The target was the growth inhibitor PemK from Hyphomicrobiales.

Target sequence: MKRGDVVIVAAQGEHGKPRPALVVQNDLIDDVDTTLVCLITTSTEISAAFRLAVAPNASNGLVDHSHVMLDKTTMVLRRKCRAVVGRLSDAQMADVDLRLAFVLGLGG

Starting minibinder: HNMTPEEKAERRALLEAKLDFSQRLLGLGNELAAEEPSPFIEARQEQAKTHIRRAKAGLRELDAM

Co-folded model of the target and the binder:
Amino acid sequence: MKRGDVVIVAAQGEHGKPRPALVVQNDLIDDVDTTLVCLITTSTEISAAFRLAVAPNASNGLVDHSHVMLDKTTMVLRRKCRAVVGRLSDAQMADVDLRLAFVLGLGG
Amino acid sequence: HNMTPEEKAERRALLEAKLDFSQRLLGLGNELAAEEPSPFIEARQEQAKTHIRRAKAGLRELDAM
């Protein structure tokens, strides 16, 4: 499991369904039992400033038009990441990086 | 201040990286504002403009050394 992978995160809590998520933690951090992910949704109710649209394809393993939620960076247990279903391209990850920096106040 | 050529080169690389990054942030802010303006986006645009100006000033100072 590496930065840029699209993973399925196991259900968490009573409302939890398995959810796609994008791994965003630095790969150099390798001796902890958690990772940082951005949740992925098919919902369009989120402001454009806080989401990145991703069209589904064989490379990313998504089945519907989806959005990476850049304001929903969350910590998950690595053991809850059940499957790597694909990954985003390097160009898409460069876009993710810039949008995360925009949201997180990096460079500001 | 007496910087070595190596120190000047390192400082220049940092300023150029900051400039490039800040210009990319401003570009994204402009795109987002065109779609859906907000006070958050505007504040981020202003932060980026300030960092662009500071990085350009720093590069001019290095060129004058």

None of these binders was made or tested, so every structure and binding effect is a prediction.

## Mutant 1: Leu25→Met + Phe40→Asp

The template, meaning the best design so far, was initially the starting binder. Its Leu25, in helix 1, touched target Leu98, Ala101, Phe102 and Gly107, while Phe40, in helix 2, touched target Phe50 and Phe102. With both edits included, the binder was predicted to fall far short of the template. No reliable binding mode emerged. Placing a charge against aromatic rings was probably costly, though neither edit was tried alone.

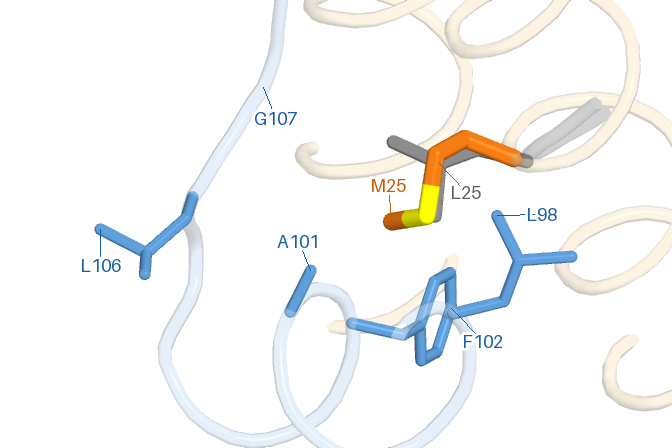
Leu25→Met near target Leu98, Ala101 and Phe102, with the old side chain gray, the new one orange and target residues blue. These views use one predicted model apiece and draw its polar contacts as dashes; the text counts only contacts that most of the models share.

## Mutant 2: Phe21→Asn + His51→Phe

Phe21, in helix 1, lay against target Ala101 and Gly107, and His51, in helix 2, hydrogen-bonded to the backbone of target Gly108. On this prediction, the edits made binding weaker. Asn21 found no lasting partner, while Phe51 rested on target Gly107 and Gly108 without the hydrogen bond. Binder Glu36, Ile41 and Gln47 also lost contacts. Removing the nonpolar ring at position 21 plausibly contributed.

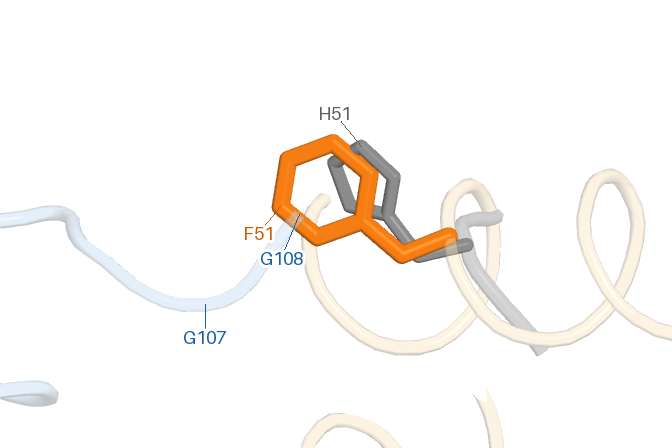
His51→Phe beside target Gly107 and Gly108.

## Mutant 3: Glu36→Tyr + Phe40→Arg

Glu36, in the binder's connecting loop, hydrogen-bonded to target Ser47, and Phe40 met target Phe50 and Phe102. Modelled with the target, this mutant seemed a far weaker binder. Its placement was uncertain. Arginine may have suited the aromatic patch as poorly as aspartate, although the loop edit could also have mattered.

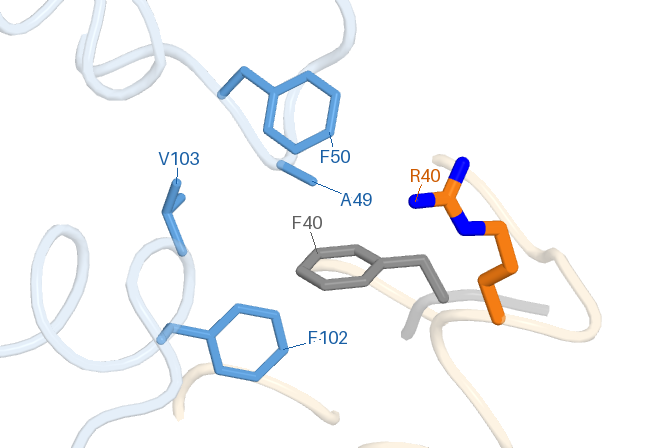
Phe40→Arg overlaid on the template's pose, near target Phe50 and Phe102.

## Mutant 4: Phe21→Gly + Phe40→Asn

These edits replaced the rings that covered target Ala101 and Gly107 (Phe21) and target Phe50 and Phe102 (Phe40). Once they were made, the binder was expected to hold far more loosely. It had no dependable pose, probably because glycine and asparagine could not replace so much hydrophobic surface.

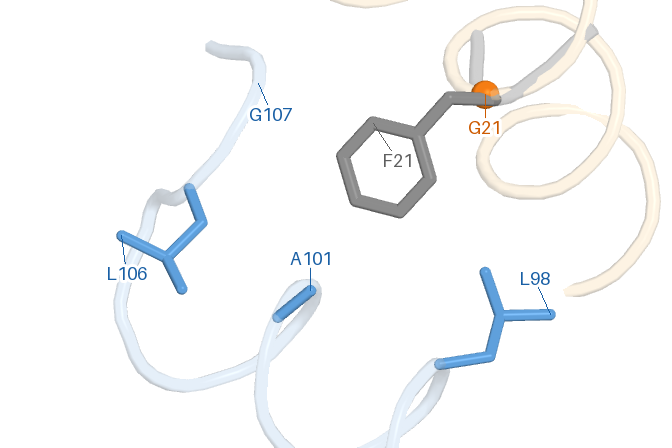
Phe21→Gly overlaid on the template's pose, near target Ala101 and Gly107.

## Mutant 5: Leu25→Tyr + His51→Ser

Leu25 sat against the target helix at Leu98, Ala101 and Phe102, while His51 bonded to the target's last residue, Gly108. As long as it carried this pair, the binder was predicted to trail the template badly. The complex could not be modelled with confidence. Tyrosine may have crowded the helix, and serine was probably too short to replace histidine.

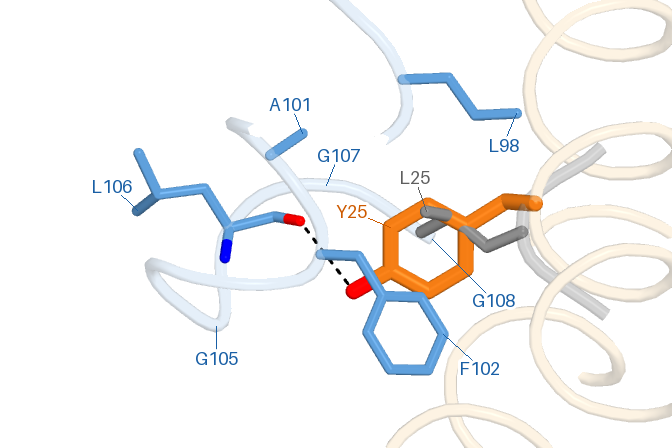
Leu25→Tyr among target Leu98, Ala101, Phe102 and Gly107.

## Mutant 6: Leu25→Tyr + Arg44→Met

Leu25 faced the target helix. Arg44, in helix 2, hydrogen-bonded to the backbone of target Ala101, Phe102 and Leu106 and touched Phe102 and Gly105. The prediction was that these edits would weaken binding greatly. No trustworthy contacts remained to inspect. Arginine suits the exposed carbonyls at the end of a helix, and methionine's side chain cannot donate such bonds, which likely added to any crowding by tyrosine.

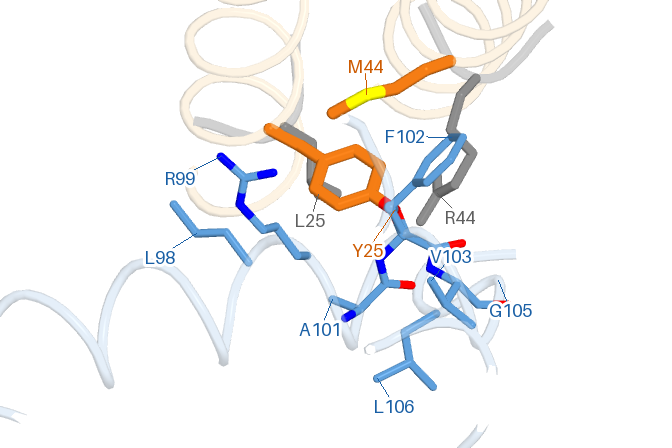
Leu25→Tyr + Arg44→Met around target Ala101, Phe102 and Leu106.

## Mutant 7: Leu28→Phe + Gln47→Arg

Leu28, in helix 1, nestled against target Leu98, Arg99 and Phe102, and Gln47, in helix 2, touched target Gly108. In the modelled complex, this mutant looked much weaker. It settled into no clear position. The larger ring may not have fitted, but its effect could not be separated from the added charge.

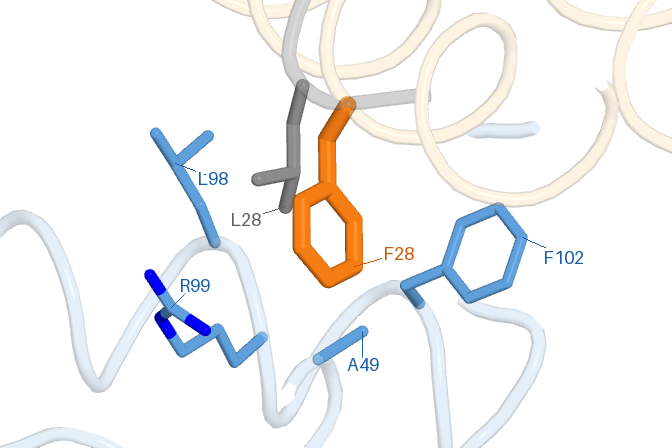
Leu28→Phe beside target Leu98, Arg99 and Phe102.

## Mutant 8: Gln45→Ile + His51→Tyr

Gln45, in helix 2, had no consistent target contact, whereas His51 bonded to the backbone of target Gly108. Once edited, the binder was predicted to bind more tightly, and it became the template.

Tyr51 lay across target Gly107 and Gly108, and Ile45 still had no partner. Binder Phe40 gained contact with target Ala49, while Glu36 lost target Ser47 and Gln47 lost target Gly108. Glycines leave their backbone accessible to a flat ring, which may have favored tyrosine. However, Phe51 had made the same contacts in mutant 2, so keeping Phe21, or an indirect effect of Ile45, could also have mattered.

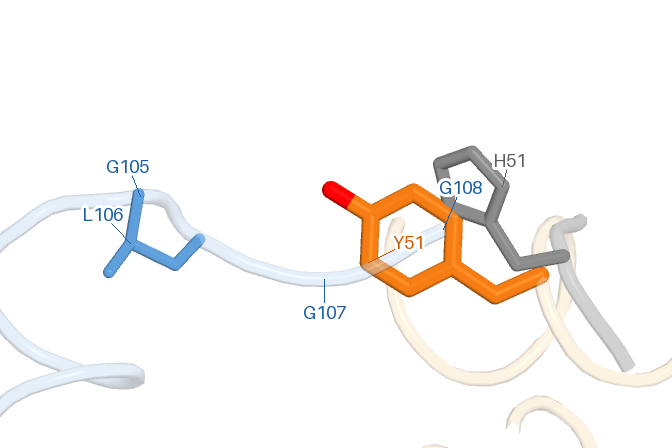
His51→Tyr alongside target Gly105 through Gly108.

## Mutant 9: Leu25→Ala + Gly27→Ala

In the new template, Leu25 covered target Leu98, Ala101 and Phe102, while nearby Gly27 made no regular contact. With these alanines present, the binder was expected to underperform the template by a wide margin. Ala25 only grazed target Leu98 and Phe102, and Ala27 added no contact. Binder Tyr51 gained a bond to the backbone of target Gly105, but Arg44 lost its bond to target Ala101, and binder Glu35 and Ile41 lost contacts. Shortening Leu25 probably left a central gap.

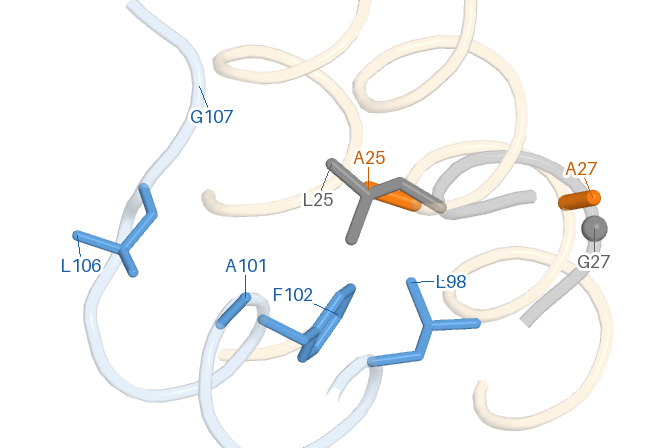
Leu25→Ala + Gly27→Ala with target Leu98, Ala101 and Phe102.

## Mutant 10: Phe21→Leu + Ser22→Asn

Phe21 now touched target Leu98, Ala101 and Gly107, and its helix 1 neighbor Ser22 had no stable partner. By this prediction, the pair strengthened binding, and both edits joined the template.

Leu21 merely brushed target Leu98 and Gly107, and binder Ile41 lost target Phe102. Asn22, however, rested against target Gly107 and hydrogen-bonded to its backbone. The longer amide's bond may have outweighed the lost packing, while leucine kept position 21 nonpolar. Neither edit was isolated.

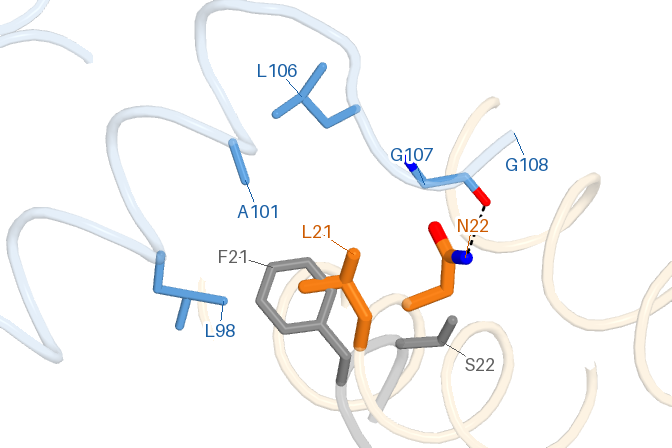
Phe21→Leu + Ser22→Asn near target Leu98 and Gly107.

## Mutant 11: Leu25→Asp + Arg44→Val

Leu25 still covered the target helix, and Arg44 bonded to the backbone at its end. Modelled against the target, the mutant appeared to bind far more weakly. No convincing arrangement was found, as might follow from burying a carboxylate while removing arginine's hydrogen bonds.

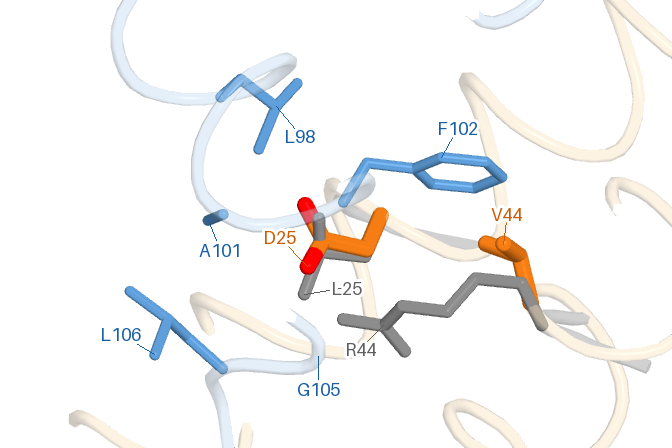
Leu25→Asp + Arg44→Val overlaid on the template's pose, near target Leu98, Phe102 and Leu106.

## Mutant 12: Glu36→Leu + Arg44→Tyr

In this template, Glu36 hydrogen-bonded to target Ser47 and the backbone of Ala48, while Arg44 held target Ala101, Phe102 and Leu106. Once both were replaced, computed binding was much looser. The pose was unresolved. Leucine's side chain cannot hydrogen-bond, and tyrosine's hydroxyl was unlikely to reproduce arginine's network.

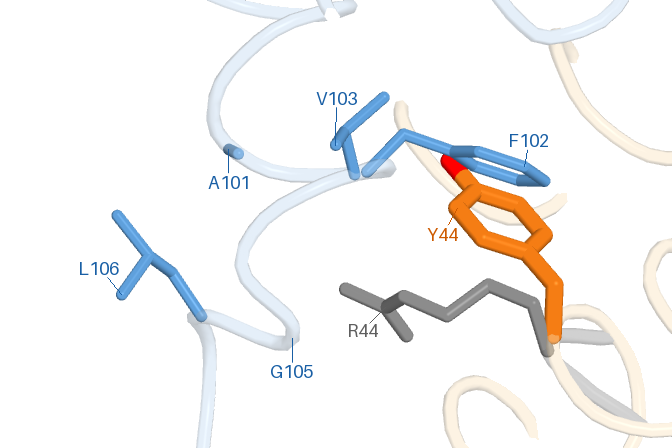
Arg44→Tyr overlaid on the template's pose, near target Ala101, Phe102 and Leu106.

## Mutant 13: Lys18→His + Leu32→Pro

Both positions lay in helix 1, where Lys18 bonded to the backbone of target Gly108 and Leu32 touched target Ala49 and Phe102. While it carried these edits, the binder was predicted to lag far behind the template. It could not be placed reliably. Proline probably disrupted the helix, and histidine may have lacked lysine's reach.

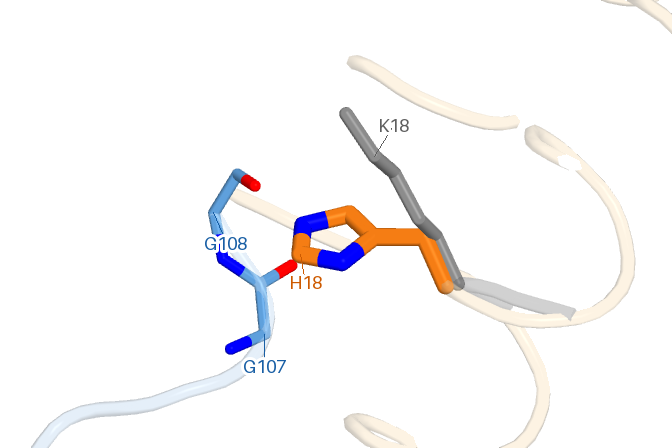
Lys18→His overlaid on the template's pose, near target Gly107 and Gly108.

## Mutant 14: Leu28→Val + Arg44→Ala

Leu28 contacted target Leu98, Arg99 and Phe102, and Arg44 capped the same target helix. According to the prediction, shortening both made binding far weaker. No well-defined complex resulted. The likely causes were the missing arginine bonds and valine's shorter reach.

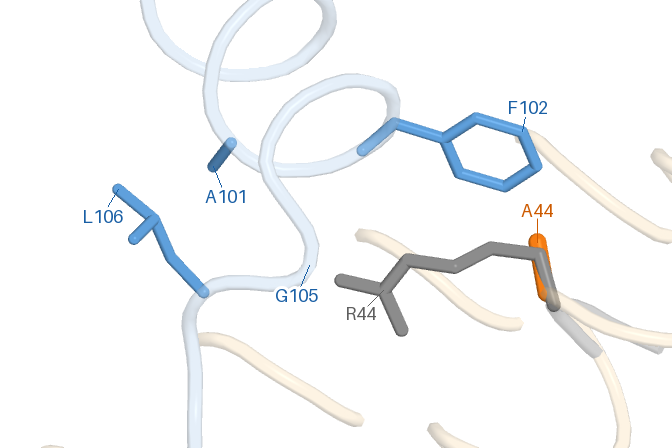
Arg44→Ala overlaid on the template's pose, near target Phe102, Gly105 and Leu106.

## Mutant 15: Glu35→Trp + Tyr51→Ser

Glu35, at the end of helix 1, formed a salt bridge with target Arg51, while the binder's Tyr51 covered target Gly107 and Gly108. The modelled mutant seemed a weaker binder. Trp35 made no lasting contact, and Ser51 hardly reached the glycines. Binder Lys18 also lost its bond to target Gly108, and Asn22 its packing against target Gly107. Losing the charge pair and the ring could both have contributed.

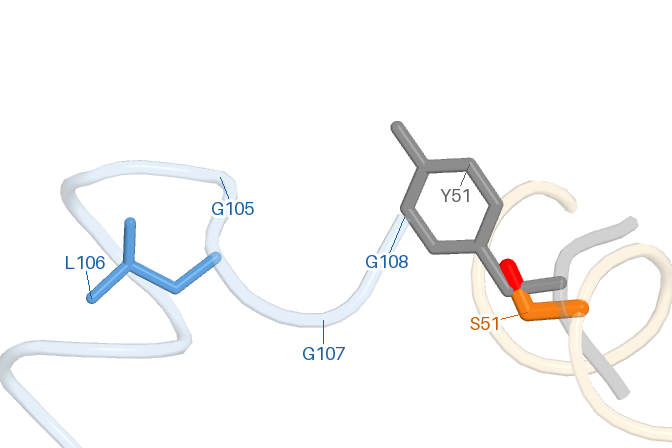
Tyr51→Ser beside target Gly107 and Gly108.

## Mutant 16: Asn22→Trp + Arg44→Phe

Both old side chains hydrogen-bonded to target backbone, Asn22 at Gly107 and Arg44 at Ala101, Phe102 and Leu106. Once the aromatics were introduced, the binder was expected to bind far less tightly. Its binding mode was unclear, probably because bulky rings could not recreate those bonds.

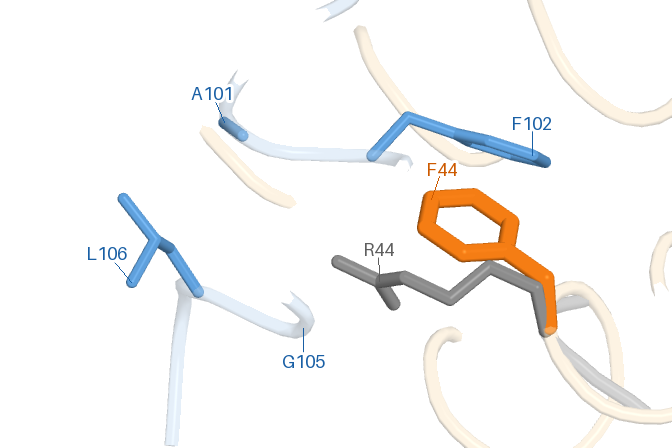
Arg44→Phe overlaid on the template's pose, near target Ala101, Phe102 and Leu106.

## What the predictions favored

The best design was mutant 10, carrying Phe21→Leu + Ser22→Asn + Gln45→Ile + His51→Tyr. It had a confidently modelled interface and was predicted to bind far better than the starting binder.

Final sequence: HNMTPEEKAERRALLEAKLDLNQRLLGLGNELAAEEPSPFIEARIEQAKTYIRRAKAGLRELDAM

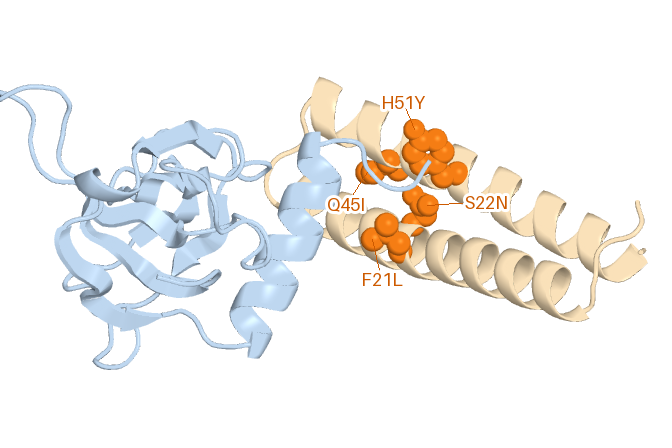
The final complex, with the target pale blue, the binder pale orange and the changed side chains as orange spheres.

The predictions favored a hydrophobic center around target Phe102, built from binder Leu25, Leu28, Leu32 and Phe40. Beside it, they favored Arg44 bonding to the backbone at the end of the target helix. Every mutant that altered one of these positions was predicted to be far weaker, although each carried a second edit.

Target Gly107 and Gly108 were best served by hydrogen-bond donors at binder positions 18 and 22, with tyrosine at 51. On the other side, acidic binder residues supplied polar contacts, Glu35 with target Arg51 and Glu36 with target Ser47 and Ala48.

The predictions argued against charged or polar residues at binder position 40, resizing the leucines at 25 and 28, proline in helix 1, serine at 51, and trading Arg44 for a nonpolar or aromatic side chain.